Side-chain replacements in a minibinder against a bacterial DUF433 protein

The target was a bacterial DUF433 domain-containing protein.

Target sequence: MKYLHADPEIMGGVLVIRGTRIPIDTLLYRLKDGYTLEDLQTKWSYVGPETLRGAIQEALGVAIDVLNKNYAKGISQTQTSPR

Starting minibinder sequence: SRREAIYEVLRINFGHLKGLEKKLGVPFDIDPTEPGAEEKAKKAIEKMIERAKEKIEEYKREGKPEQEILDLEILVDHLKDKKRPVEELYSLLQ

Modelled complex:
């Protein structure tokens, strides 16, 4: 990942925004709680807007992939085939 | 199995919390499969939050650089949020 990084010495080894100690899940929970991208850029003004946007884009890409896989898995788990 | 996958994710989350044990001086050595593990984990997280807040006040009194205080404030937010995936993962085992 270009914008996300894990190091055992940083925040217990969680995935953080590269070059920072900000966990990606902290970022995503703020968005889930109603913060705008502008709010987060103000809150973490030392983080470049390209870096913040890139971290969000990488996280969303993973979320989209998982949602597509879970939908397919949920369909296959709904009922056994008649036999 | 689905249960095995959920416990694997819980072990990852608990491993991250264990990684904060030394920094915060709060033991975190909980097997996610043991009875009462969710409540034990949430109690340990609350103690970690308390210790991190104490460190913030200590750093302010010692005149530590603002970035170090901001990083601890981020850690407090992270710990508060960490209860969310723990609760969610255990609810999926029901």

Every structure and every effect on binding described here was computed, not measured in an experiment.

Round 1 made the replacement D77E in the binder's third helix, where the aspartate only grazed target R30 and K43. The variant ranked better and became the parent sequence. The glutamate formed salt bridges with both residues and packed against target T26 and R30, although binder P85 eased away from target Y29. One extra methylene probably brought the negative charge within reach of its positive partners.

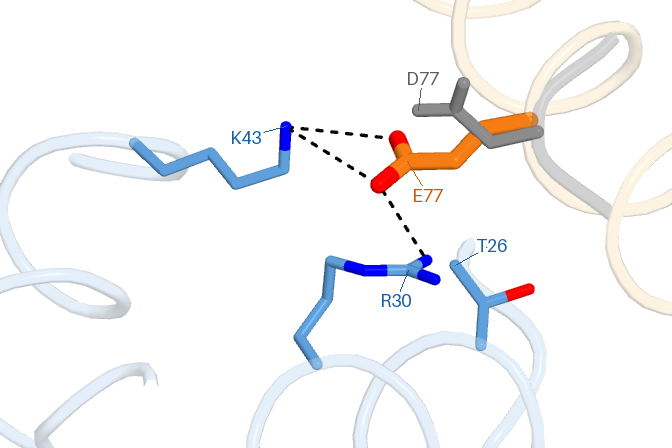
D77E with target T26, R30 and K43, showing the old side chain in gray, the new one in orange and the target's residues in blue. In every panel, a dashed line is a polar contact in that particular model; the discussion ignores those that don't recur across predictions.

Round 2 tried H16Y in the first helix, where the histidine rested against target V14. This was expected to hurt badly. The model could not place the variant on the target with confidence, so its contacts are unknown. The larger tyrosine may have lacked room beside the target loop that carries V14.

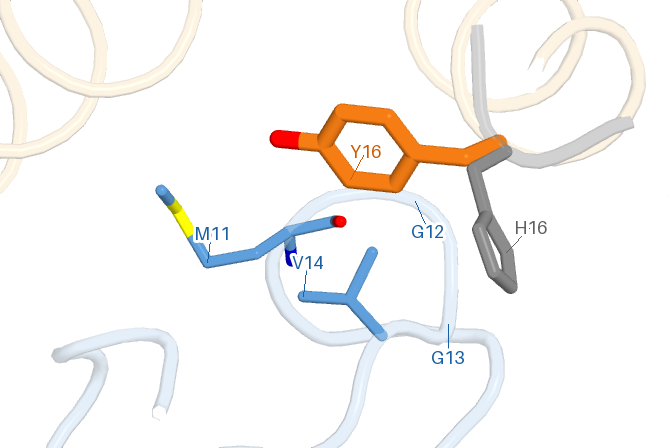
H16Y, laid onto the parent's pose, with target M11, G12, G13 and V14.

In round 3, H78I replaced a third-helix histidine that lay against target M11, V14 and P23. The variant came out far behind in the prediction, with no reliable binding pose. Although those neighbors are nonpolar, a branched aliphatic side chain was apparently a poor substitute for a flat ring with polar nitrogens.

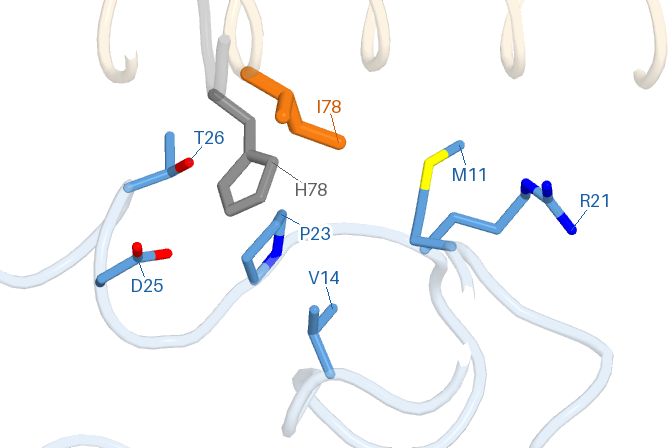
H78I with target M11, V14, R21, P23, D25 and T26.

Round 4 combined H16Y/I74V, changing the histidine against target V14 and a third-helix isoleucine against target I22. The pair ranked far worse, and its placement was uncertain. Valine would offer I22 less nonpolar surface, but H16Y had already caused a similar setback alone, so the effect of I74V could not be judged.

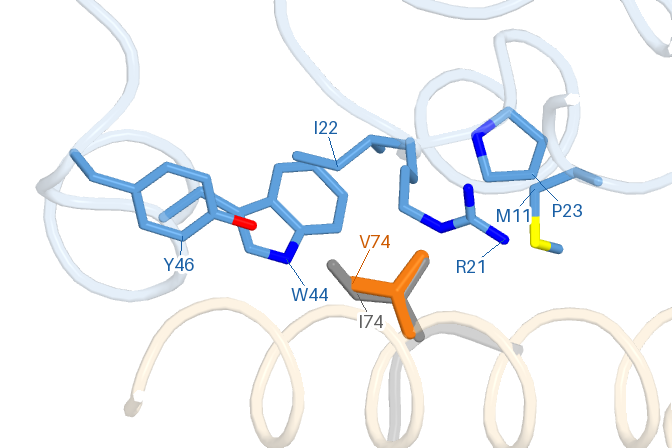
I74V with target M11, R21, I22, P23, W44 and Y46.

Round 5 paired G19S/D71E. The first-helix glycine brushed target G12, and the third-helix aspartate packed against target R21. By the model, this variant was much less likely to bind, and no dependable pose emerged. Serine might have crowded the target loop, or glutamate might have fitted poorly beside R21, but neither was tested separately.

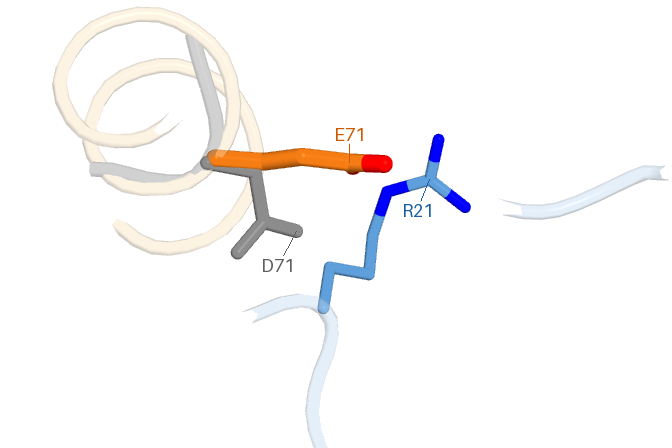
D71E, laid onto the parent's pose, with target R21.

Round 6 introduced H78D at the histidine that met target M11, V14 and P23. It was predicted to destabilize the complex severely, leaving the binder's position unresolved. Aspartate would put a charge against nonpolar groups and near target D25. Since isoleucine had also fared poorly, the site seemed to need histidine's particular mix of shape and polarity.

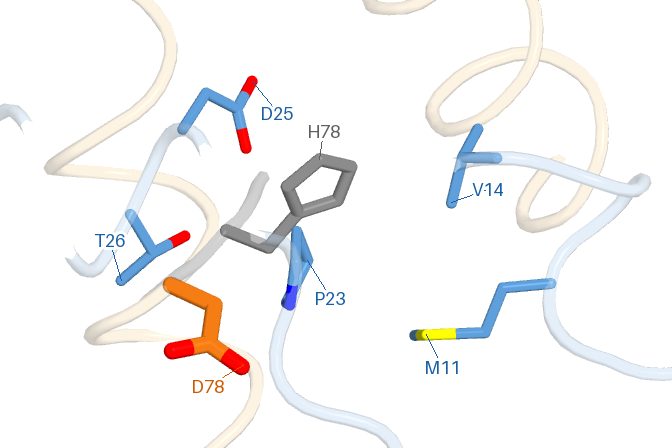
H78D with target M11, V14, P23, D25 and T26.

In round 7, L20F changed a first-helix leucine that sat against target M11 and G12. The replacement was expected to hurt considerably. Phenylalanine kept those contacts and binder D71 gained a salt bridge with target R21, but binder H78 lost its packing on target V14. The bulkier ring may have shifted the binder along the loop, disturbing the fit elsewhere.

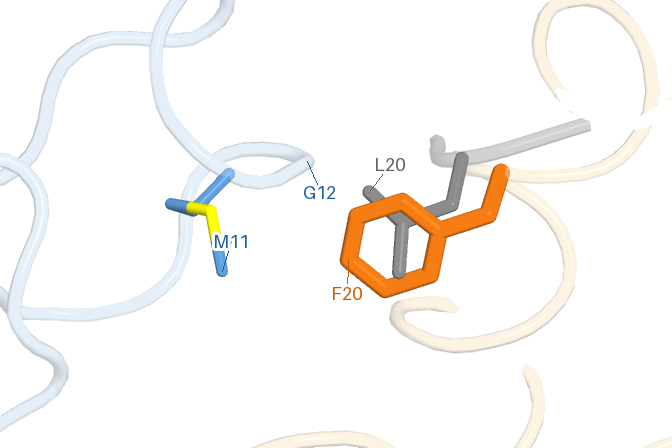
L20F with target M11 and G12.

Round 8 tested I74W, at the isoleucine that packed against target I22. The variant ranked far below the parent sequence and could not be confidently positioned. Tryptophan's rigid double ring was probably too large for the space that isoleucine filled.

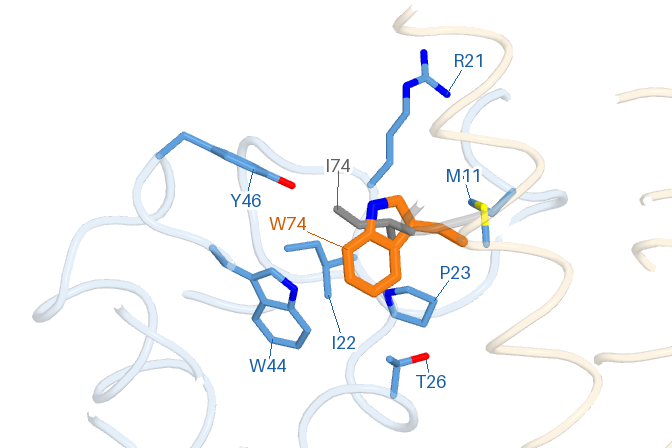
I74W with target M11, R21, I22, P23, T26, W44 and Y46.

Round 9 made E77P, replacing the glutamate that touched target T26 and formed salt bridges with target R30 and K43. It came out far behind in the prediction, without a trustworthy pose. Proline cannot make those salt bridges, and because it lacks a backbone amide hydrogen, it may also have distorted the third helix.

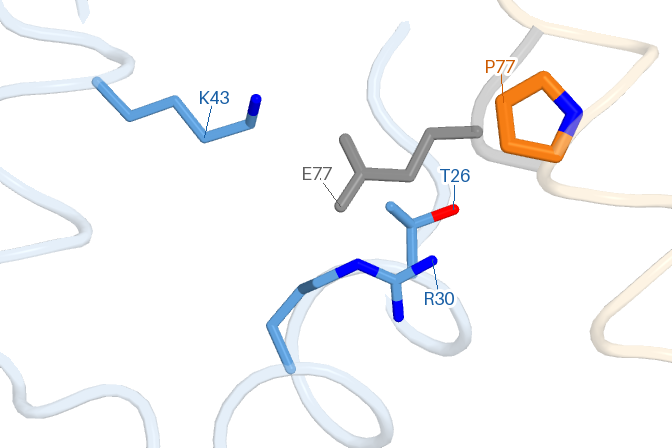
E77P with target T26, R30 and K43.

In round 10, L75S altered a third-helix leucine that leaned on target M11. The model made this variant much less likely to bind. Serine hardly reached M11, and a new salt bridge between binder D71 and target R21 did not compensate. The small, polar side chain probably left the methionine without enough nonpolar cover.

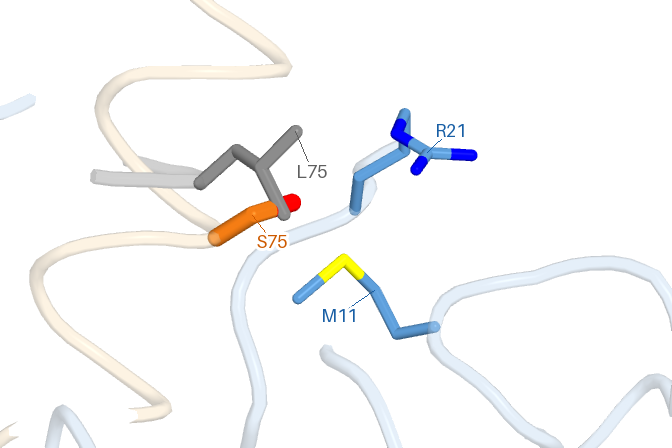
L75S with target M11 and R21.

Round 11 tried D81S farther along the third helix, where the aspartate packed against target Y29 and formed a salt bridge with target R30. Strong destabilization of the complex was predicted, and the binder had no well-defined placement. A likely cause was the loss of the negative charge facing R30, which a hydroxyl group cannot supply.

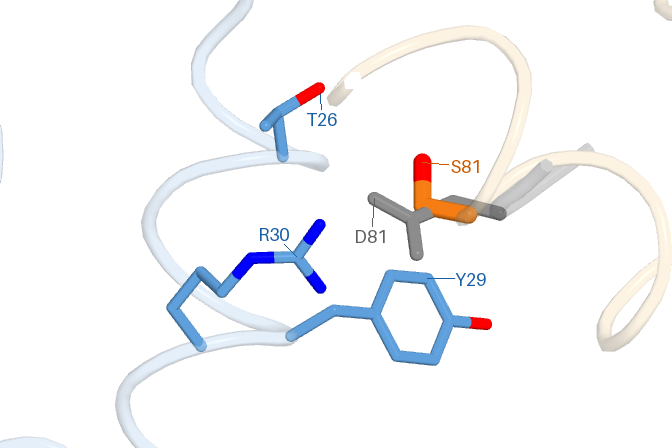
D81S with target T26, Y29 and R30.

Round 12 reversed a charge with E77K, at the glutamate that contacted target T26, R30 and K43. The variant ranked far worse. Lysine found some packing against target W44, but both salt bridges were gone and its positive charge lay close to K43. Attraction had probably given way to repulsion.

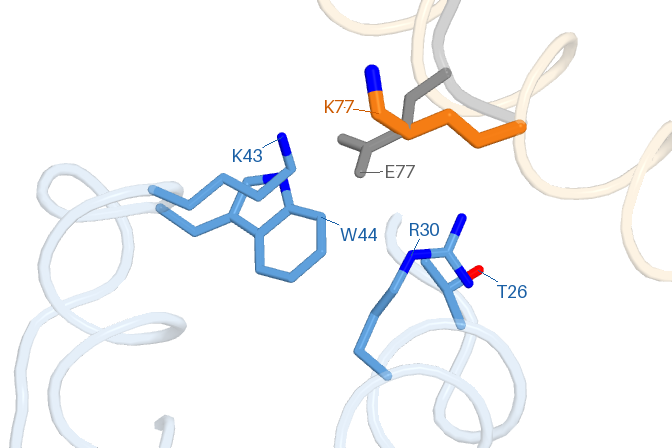
E77K with target T26, R30, K43 and W44.

In round 13, Q67W replaced a third-helix glutamine that rested on target Y46. This was expected to hurt, though less than the earlier setbacks. Tryptophan made no lasting contact with the target. Target M11 gained packing from binder I74 but lost it from binder H78, and binder D71 formed its salt bridge with target R21. Giving up the Y46 contact may have let the helix settle less favorably.

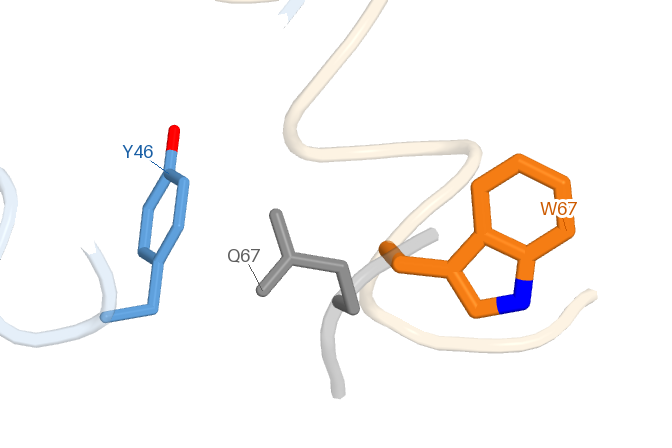
Q67W with target Y46.

Round 14 combined Q67E/L70Y in the third helix, where the glutamine packed against target Y46 and the leucine only skimmed it. The pair came out far behind in the prediction. Tyrosine packed on Y46 and hydrogen-bonded to target W44, and the salt bridge from binder D71 to target R21 reappeared. However, E67 held no stable target contact, and binder E77 stopped packing on target R30. The losses may have outweighed the gains, though neither replacement could be singled out.

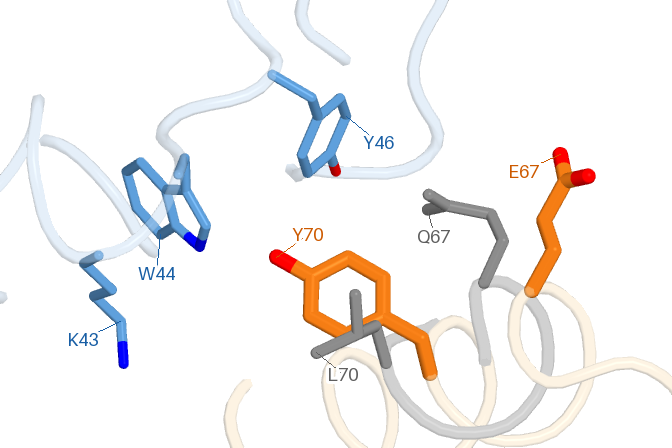
Q67E/L70Y with target K43, W44 and Y46.

Round 15 joined L20R/I74L, changing the leucine against target M11 and G12 and the isoleucine against target I22. The variant was far less likely to bind, by the model. R20 kept M11 but lost G12, while L74 touched both target R21 and I22. As with L20F, binder D71 paired with R21 and binder H78 came off target V14. That resemblance suggested trouble with a larger residue at position 20, but I74L may also have contributed.

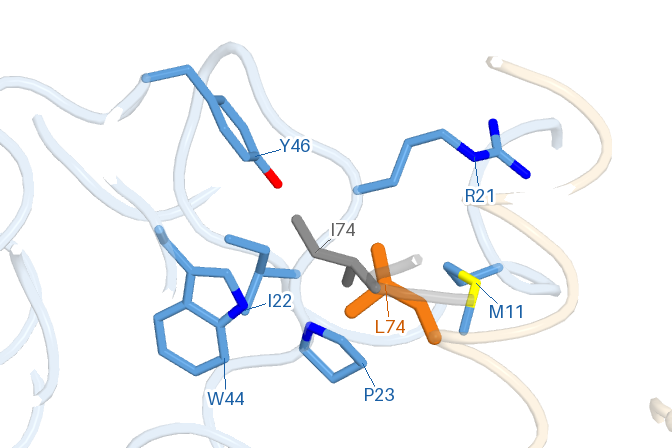
I74L with target M11, R21, I22, P23, W44 and Y46.

In round 16, E77Y replaced the glutamate that packed on target T26 and bridged target R30 and K43. It was predicted to destabilize the complex greatly. Tyrosine still packed against R30 and hydrogen-bonded to K43, but being neutral, it made no salt bridge. Taken with aspartate, proline and lysine, this suggested that position 77 needed both a negative charge and enough reach.

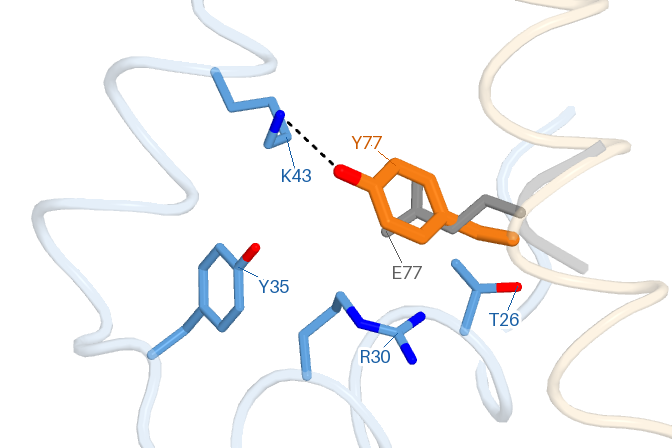
E77Y with target T26, R30, Y35 and K43.

Round 17 tested D81F, at the aspartate lying against target Y29 and paired with target R30. The variant ranked far worse and yielded no convincing pose. An aromatic ring could in principle stack on Y29, but phenylalanine, like serine, removed the carboxylate. Similar results from such different side chains pointed to the salt bridge as the important feature.

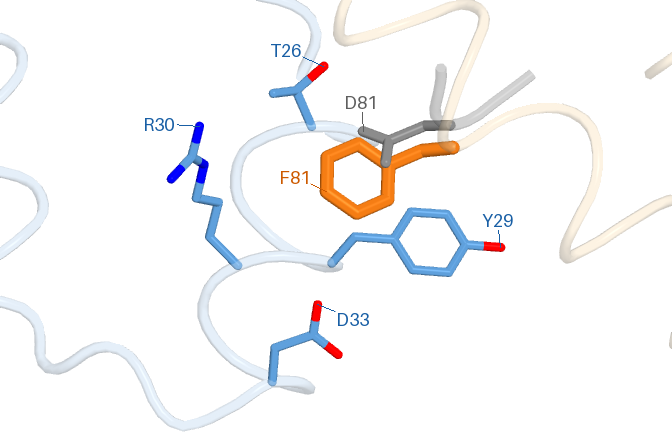
D81F with target T26, Y29, R30 and D33.

Round 18 made P85F in the third helix, where the proline had only a glancing contact with target Y29. The replacement was expected to help, and it joined D77E in the parent sequence. Phenylalanine touched Y29 just as lightly, so the contacts did not explain the gain. An effect on the binder's own backbone or packing was possible.

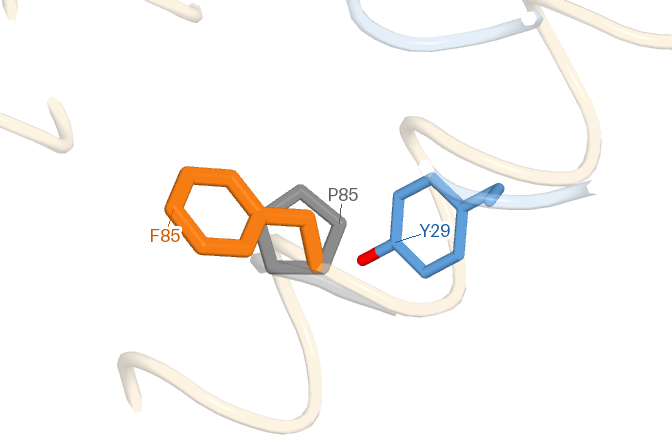
P85F with target Y29.

Round 19 paired I12T/K23A in the first helix. The isoleucine had no persistent target contact, and the lysine lay near the likewise positive target R21. The variant came out ahead in the prediction, and both replacements were kept. Neither new residue held a contact with the target, but the clash of like charges was gone, and binder H78 gained hydrogen bonds to target D25 and T26. Relieving the repulsion may have let the binder seat better, although the two replacements were never separated.

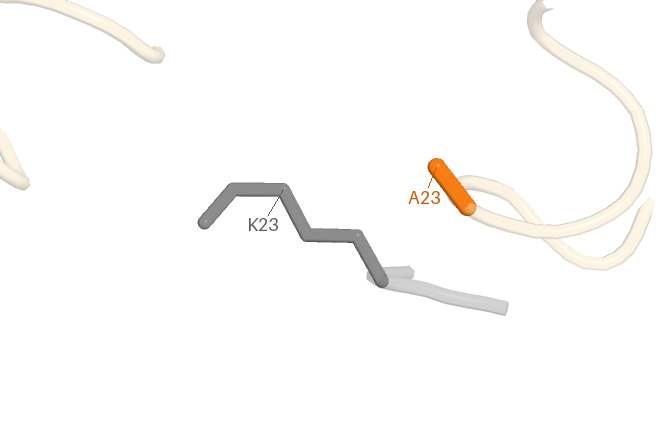
K23A, with no target residue close enough to be drawn.

The best design overall carried I12T/K23A/D77E/P85F. It ranked far better than the starting minibinder, and its interface was predicted with confidence.

Final minibinder sequence: SRREAIYEVLRTNFGHLKGLEKALGVPFDIDPTEPGAEEKAKKAIEKMIERAKEKIEEYKREGKPEQEILDLEILVEHLKDKKRFVEELYSLLQ

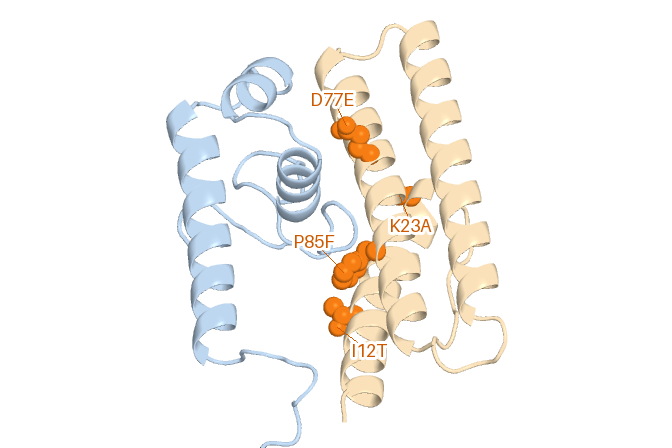
The whole final complex, with the target in pale blue, the binder in pale orange and the side chains that differ from the start as orange spheres.

Against this target, the predictions favored closely fitting side chains of moderate size on the nonpolar loop surface. Binder H16 met target V14, binder L20 and L75 covered target M11, and binder I74 met target I22. Binder H78 packed against target M11, V14 and P23 while hydrogen-bonding to target D25 and T26, a dual role that suits histidine. At the edges, binder Q67 rested on target Y46 and binder D71 on target R21.

The predictions also favored acidic residues facing the target's basic side chains: glutamate at binder position 77, whose salt bridge to target K43 persisted in the final design, and aspartate at 81 for target R30. Binder R84 packed on target Y29 and paired with target D33 despite lying near target R30 and K32, but it was never varied. Phenylalanine at binder position 85 was preferred to proline for unclear reasons, and removing the positive charge near target R21 was part of a favorable pair.

The changes to avoid, by the model, were larger aromatics at binder positions 16, 20, 67 and 74, a small polar residue at 75, aliphatic or acidic substitutes for H78, and loss of the negative charge at 77 or 81. An added contact was no guarantee of progress, since the salt bridge from binder D71 to target R21 appeared repeatedly in variants that ranked worse. The predictions favored preserving the central packing and tuning the charges around it.